Sequence changes in a minibinder against a PilZ domain-containing protein

The target is a PilZ domain-containing protein from Acidobacteriota, possibly a single domain of it.

Target sequence: MNDSNSRATSEASQRPRSPRVPVEFDLQVEGKDIHGNAFNQSGKATKISRGGATIIVDVEMKLGSVVKLVPPFGSKLDAEVNGSWTDDLDGQRRIGVKLLNADGWFAD

Starting binder sequence: QSRLQRLIDAFDLAIEMGNRLIRNYPGNTVILRIAGKFIKAAIRLGDQALEVAEELAAREQQQHQ

This is the structural model for those sequences.
């Protein structure tokens, strides 16, 4: 009944800047893996914000690595890996990225 | 229905429309660009909903004084 309202009230006293939008789209991810080998693999974006994303992609990468993202609905984007983890629920490797383009996902 | 709830509903609909188009038309470039516009709208609506929620929380705090 009122869980949403209670959370909204509590969350409103904090100032998050960029809501995470749940999505389900494939994209190509190009970069270098943890061994320095070039890769170009299909990944799946599960959440995005104006300047970031969470992407399922089965490649181990160093934090700070720069990758190129090729979404189905826009131009190639450069992004910096700022997180890497495996989700316990599905066992799939994820990266968090920060888009390096000034307009983020809206760069066209 | 409150302004905040209207924004949340619009946010949820934009997400659903974008994801539905991507799921149902994965090879159609034109439709995928439309899906991108729905996702862009969802990001903007989410920002607006957070602003309204913050305003409401500030009013509630004042009323409890």
């Amino acid at each position: 009944m009122n869980d949403s309202n209670s959370r909204a009230t509590s969350e409103a006293s904090q100032r998050p800047r960029s809501p995470r939008v749940p999505v389900e789209f494939d994209l190509q991810v190009e970069g270098k893996d943890i061994h320095g080998n070039a890769f170009n693999q299909s990944g799946k974006a599960t959440k995005i914000s104006r300047g970031g994303a969470t992407i399922i992609v089965d490649v181990e990468m160093k934090l700070g690595s720069v990758v190129k993202l090729v979404p189905p609905f826009g131009s190639k984007l450069d992004a910096e890996v700022n997180g890497s983890w495996t989700d316990d629920l599905d066992g799939q490797r994820r990266i968090g990225v920060k888009l390096l383009n000034a307009d983020g996902w809206f760069a066209d | 229905q409150s302004r905040l709830q209207r924004l949340i509903d619009a946010f949820d609909l934009a997400i659903e429309m974008g994801n539905r188009l991507i799921r149902n038309y994965p090879g159609n470039t034109v439709i995928l660009r439309i899906a991108g516009k729905f996702i862009k709208a969802a990001i903007r609506l989410g920002d607006q909903a957070l602003e309204v929620a913050e305003e409401l929380a500030a009013r509630e705090q004042q009323q409890h004084q």

All structures and binding outcomes described here are computed predictions, and none has been measured.

1. Were the binder to take on E60D, the predicted result would be essentially no change in binding. Position 60 lies late in helix 2, and neither glutamate nor the shorter aspartate keeps up any contact with the target. The swap preserves the charge at a site outside the interface. The baseline, meaning the best design so far and the parent of each new mutant, remains the starting sequence.

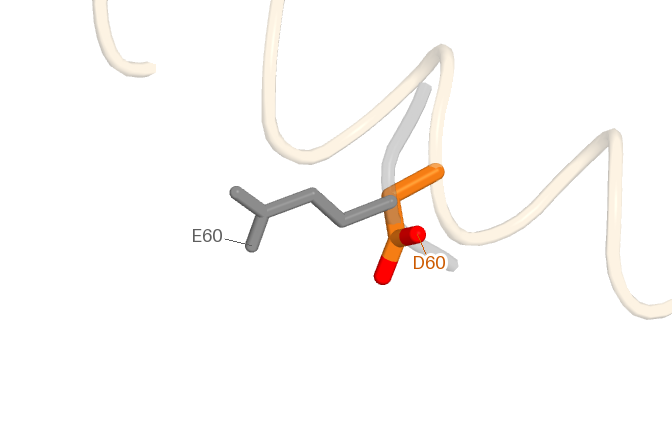
E60D, with the old binder laid onto the new pose, the old side chain gray and the new one orange; target residues, blue in close-ups, are too distant to appear here. Dashes in these pictures mark polar contacts in a single prediction; only those that persist from model to model count as bonds in the text.

2. Predicted binding, given L32Y and I43T together, drops. Both sites are on helix 2. In the baseline, L32 only grazes target P72 and F73, while I43 rests against target V21, R50 and F106. Threonine offers that patch less nonpolar surface, and tyrosine adds bulk at 32. Either could be responsible, but the mutant cannot be placed reliably on the target, so its contacts are unknown. Neither swap is kept.

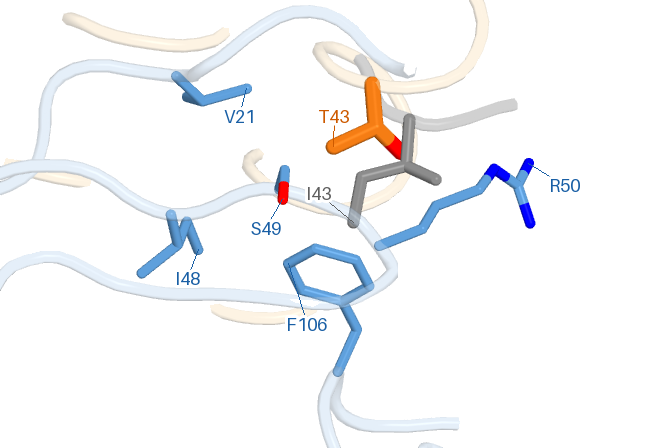
I43T, shown with target V21, I48, S49, R50 and F106.

3. With L32M and I43L, interaction with the target is predicted to be favoured. The flexible M32 settles against target P72, which leucine only brushed. L43 lies against target V21, S49 and F106, and its backbone hydrogen-bonds to target R50. Binder K40 also gains a salt bridge to target D108. Both swaps change shape while staying hydrophobic, which suggests a better fit, though their contributions cannot be separated. Both enter the baseline.

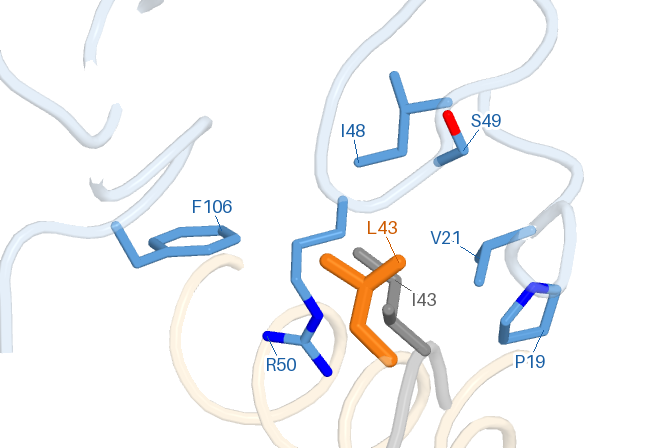
I43L, surrounded by target P19, V21, I48, S49, R50 and F106.

4. Versus the baseline, the mutant carrying M32F and G46W is expected to be a much weaker binder. Before the swaps, M32 leans on target P72, and G46, further along helix 2, just reaches target P19. No dependable bound arrangement emerges afterwards. Tryptophan may need room that a glycine site lacks, and a rigid phenyl ring may fit less easily than methionine. The baseline stands.

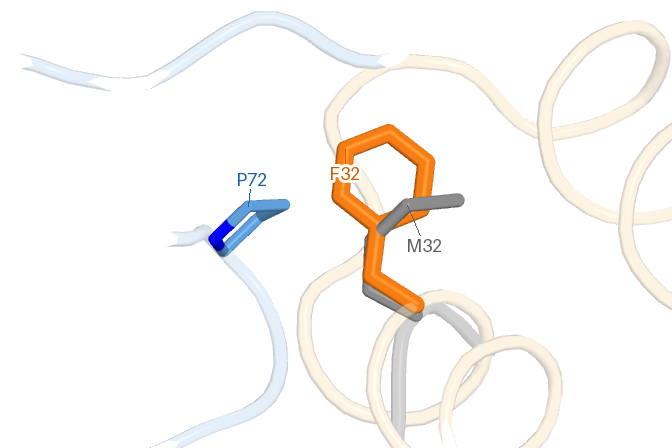
M32F beside target P72, with the mutant laid onto the earlier design's pose.

5. For D47A with L50F, the computed outcome is strongly negative for binding. On helix 2 of the baseline, D47 touches target P19 and forms a salt bridge with target R50, while L50 skims target R17. Alanine cannot pair with arginine, so the lost charge is a plausible cause. However, the mutant's placement is uncertain, and the larger ring at binder position 50 may also matter. Both swaps are discarded.

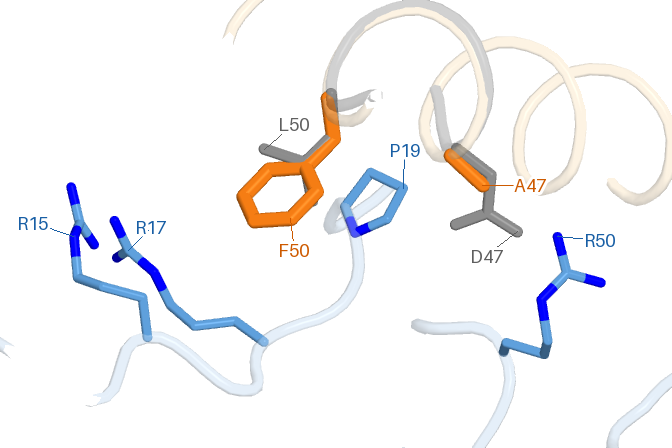
L50F and D47A laid onto the earlier design's pose, with target R15, R17, P19 and R50.

6. Were the binder to adopt R44E, modelled binding would stay about the same. Reversing a charge near target R50 might seem useful, but this helix 2 position hardly reaches it with either side chain. Elsewhere, binder N19 gains contact with target E24, and binder K40 loses its salt bridge to target D108. An opposite charge nearby does not guarantee an ion pair. R44 stays.

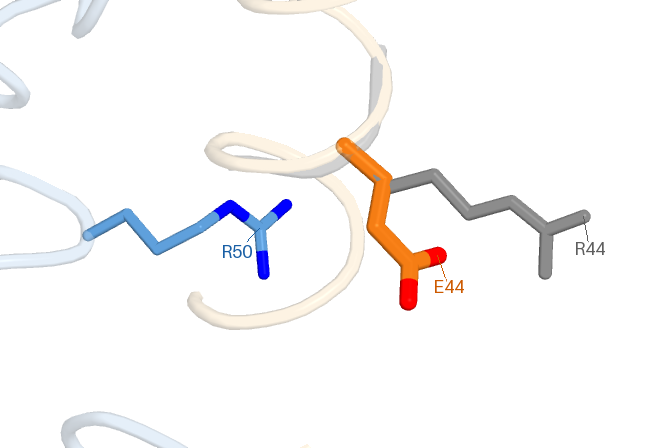
R44E, shown with target R50.

7. Predicted binding, given G36K, rises. Glycine at this helix 2 site makes only glancing contact with target F73 and F106. Lysine lies against both aromatic residues and hydrogen-bonds to the backbone of target G104 and W105. The gain probably draws on both parts of lysine: a hydrocarbon stem that can cover rings and an amino tip that can donate to carbonyls. Binder L43 also picks up target P19 and I48, while the bridge from binder K40 to target D108 is lost. G36K joins the baseline.

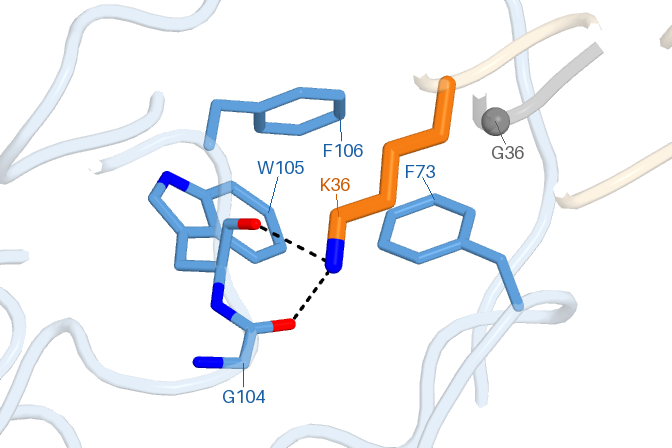
G36K, with target F73, G104, W105 and F106.

8. Under L43P, interaction with the target is predicted to be largely unaffected. Baseline L43 contacts target P19, V21, I48, S49, R50 and F106, whereas proline has no lasting contact and the binder sits differently. Proline lacks a backbone amide hydrogen and tends to disturb helices. Because the tie compares different binding arrangements, it does not show that leucine is dispensable in the original one, and the contacts do not explain it. L43 is retained.

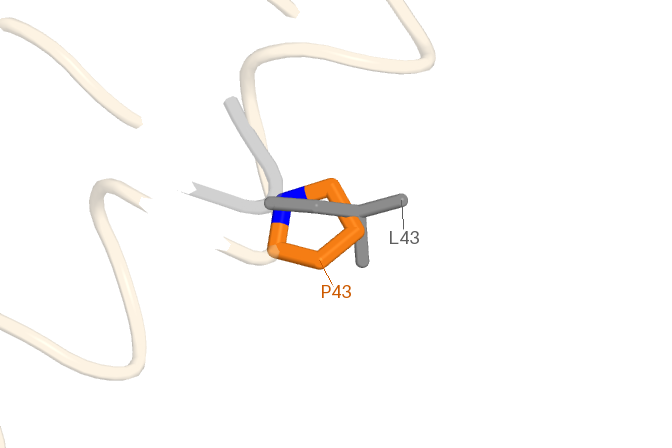
L43P, with the old binder laid onto the new pose and no target residue near enough to draw.

9. Against the baseline, the N19Y mutant is predicted to be by far the weaker binder. N19, on helix 1, hydrogen-bonds to the backbone of target P22 and E24 and rests on target V23. Tyrosine touches V23 and E24 but makes neither bond. Binder I15 also shifts from target P22 to V23, and binder I39 loses target V21 and I48. Asparagine's compact amide can both donate and accept hydrogen bonds, which likely suits this exposed backbone. N19 stays.

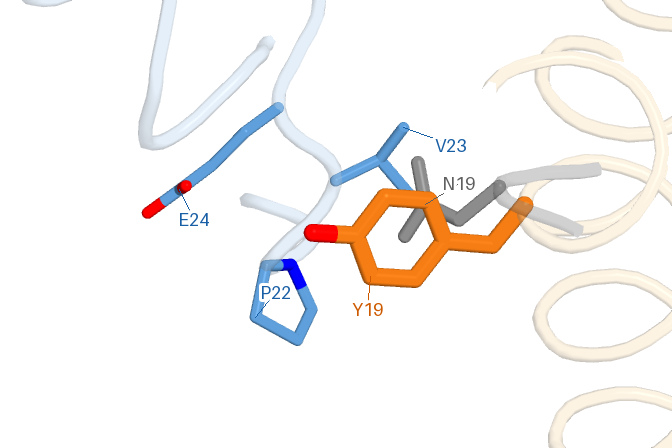
N19Y, alongside target P22, V23 and E24.

10. The computed outcome of L43Y is strongly negative for binding. Tyrosine keeps all of leucine's partners and adds hydrogen bonds to the backbone of target P19, I48 and S49. Elsewhere, though, binder I15 loses target P22, and binder I39 loses target V21 and I48. One reading is that the larger ring gains its own contacts at the expense of neighbouring packing. The swap is rejected.

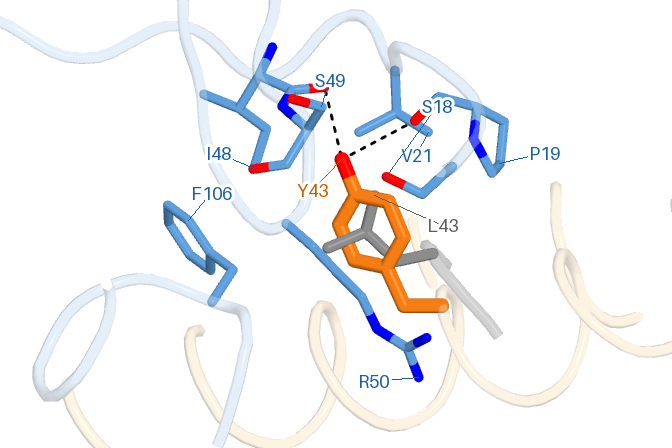
L43Y, among target S18, P19, V21, I48, S49, R50 and F106.

11. Were the binder to carry L43R, the expected result would be a large loss of binding. Leucine occupies a mostly nonpolar patch bordered by target R50. Arginine would bring a long, charged side chain into that patch, close to a like charge. This explanation is only an inference, since the mutant yields no trustworthy complex. The baseline keeps leucine.

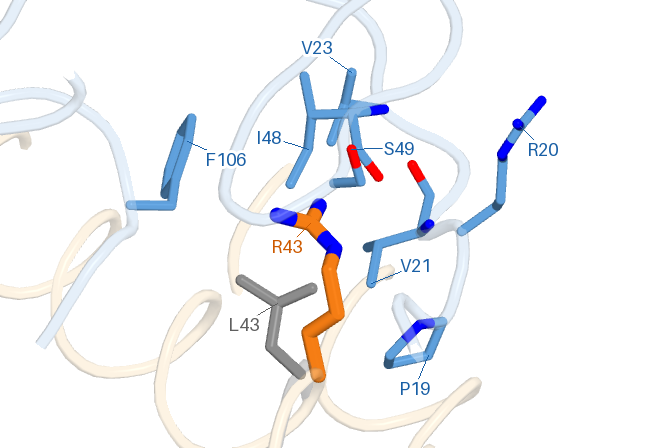
L43R laid onto the earlier design's pose, with target P19, R20, V21, V23, I48, S49 and F106.

12. Modelled binding, given I22S, rises. Isoleucine at this helix 1 site sits against target F25, while serine only brushes target E24 and F25. The new contacts appear elsewhere: binder R23 meets target E24, binder T29 hydrogen-bonds to the backbone of target P72, and binder M32 reaches F25. Binder L43 and L50 give up target S49 and P19, respectively. The smaller residue may let this end of the binder settle more favourably. I22S is carried forward.

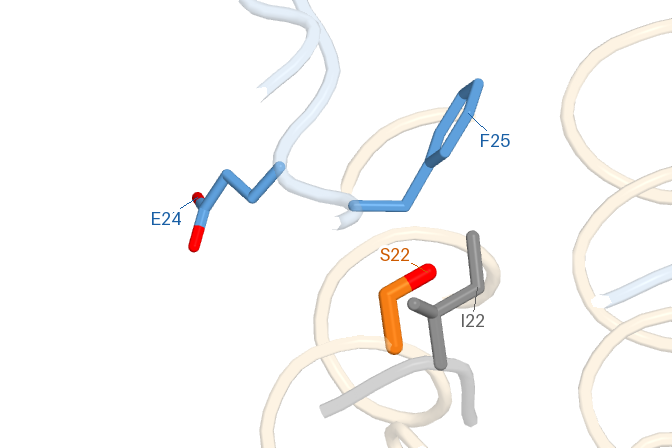
I22S, next to target E24 and F25.

13. With L43Y on the updated baseline, predicted interaction is about unchanged. The binder now adopts another orientation. Where leucine contacts target P19, V21, I48, R50 and F106, tyrosine lies against target F73 and G104 through A107, hydrogen-bonding to the backbone of F106 and A107. The contrast with mutant 10 shows that a swap's effect depends on its background, but gives no evidence that tyrosine fits leucine's site. L43 remains.

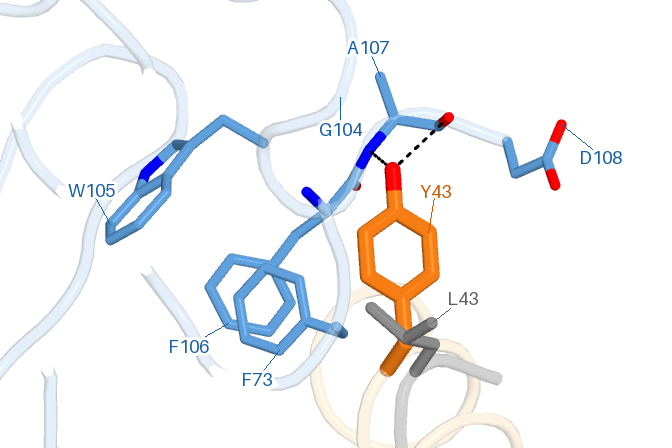
L43Y, with the old binder laid onto the new pose, near target F73, G104, W105, F106, A107 and D108.

14. Versus the baseline, the mutant with K36I and R44E is predicted to be the weaker binder. Isoleucine still covers target F73 and F106 and adds F25, but cannot make lysine's hydrogen bonds to target G104 and W105. Binder T29 also loses its bond to target P72, although binder S22 gains one to target E24. Position 44 remains marginal, and R44E alone was neutral on an earlier baseline, so K36I is the likelier cause. Neither swap is kept.

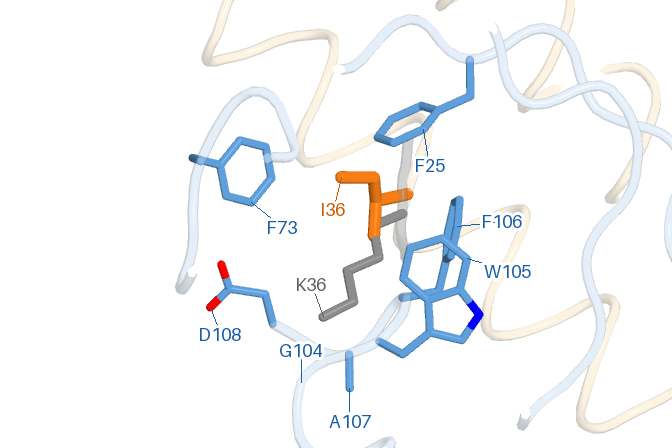
K36I, with target F25, F73 and G104 through D108.

15. For R33M with A42K, the computed effect on binding is sharply negative. Both sites lie on helix 2. Methionine keeps arginine's contact with target F73 but loses the hydrogen bond to its backbone. Lysine, like alanine, touches target V21, but brings bulk and charge to a nonpolar spot. Helix 1 also loosens: F11 leaves target V21, I15 leaves target P22, and N19 loses its bond to P22. Either swap could contribute, and both are dropped.

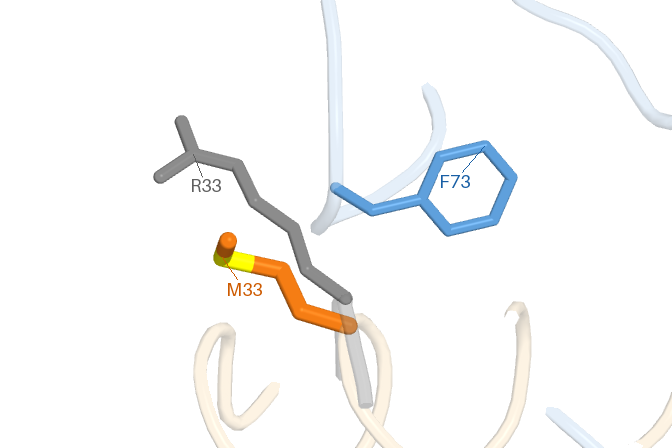
R33M, beside target F73.

16. Were the binder to take on I15T and I39W, the predicted result would be improved binding. On helix 1, threonine preserves isoleucine's contacts with target V21 and P22. On helix 2, tryptophan keeps target V23 and F106, gives up V21 and I48, and reaches F25, which binder M32 releases. Binder F11 gains target P22, and binder S22 hydrogen-bonds to the backbone of target E24. A broad indole plausibly suits the target's phenylalanines, but neither swap is tested alone. Both enter the baseline.

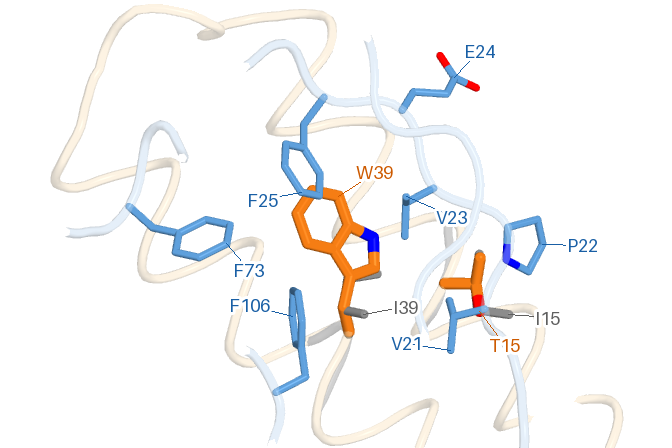
I39W and I15T, with target V21 through F25, F73 and F106.

17. Predicted binding, given R23G and L43Q, drops. Baseline R23, on helix 1, forms a salt bridge with target E24, and L43 fills the patch around target V21, I48 and F106. Neither replacement holds any consistent contact, and the binder shifts to a different placement. Glycine removes the charge and favours helices less, while glutamine makes a nonpolar site polar, so both may play a part. The baseline is unchanged.

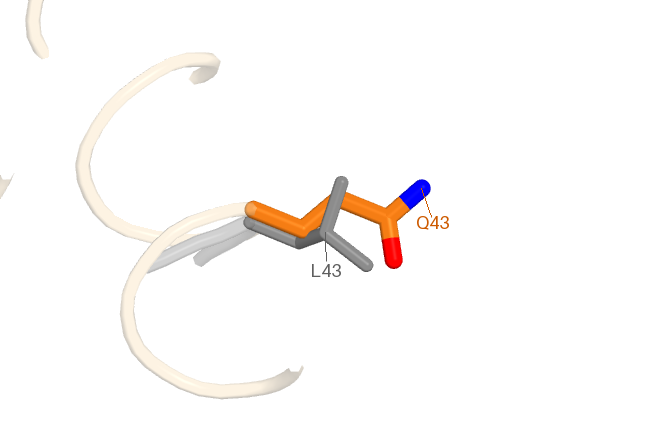
L43Q, with the old binder laid onto the new pose and no target residue within drawing distance.

The best design overall is mutant 16, which carries I15T, I22S, L32M, G36K, I39W and I43L. It is predicted to bind far better than the start, and its interface is modelled with confidence.

Final binder sequence: QSRLQRLIDAFDLATEMGNRLSRNYPGNTVIMRIAKKFWKAALRLGDQALEVAEELAAREQQQHQ

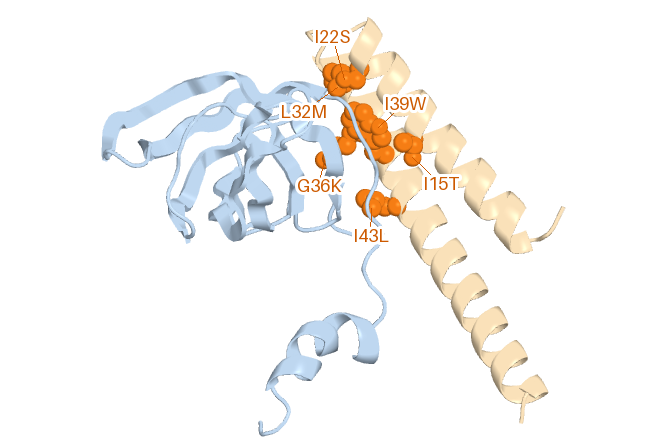
The whole final complex, with the target pale blue, the binder pale orange and the side chains that differ from the start as orange spheres.

The predictions favour a binder that covers this target's nonpolar side chains while hydrogen-bonding to its loop backbone. On helix 1, they favour asparagine at 19 for the backbone of target P22 and E24, and a small polar residue at 22. Binder F11 and T15 cover target V21 and P22, and binder R23 pairs with target E24.

On helix 2, the preferred core is leucine at 43 against target P19, V21, I48 and F106, with lysine at 36 spanning target F73 and F106 to reach the backbone of G104 and W105. Paired swaps give less direct support for tryptophan at 39, methionine at 32, arginine at 33 for the backbone of target F73, small residues at 42 and 46, and aspartate at 47 opposite target R50.

The swaps tried at binder positions 44 and 60 make little predicted difference. The changes to avoid are tyrosine at 19, arginine at 43 and, probably, loss of the hydrogen-bonding tip at 36. No replacement tried for binder L43 improves predicted binding, and those that match it do so only in a different binding arrangement.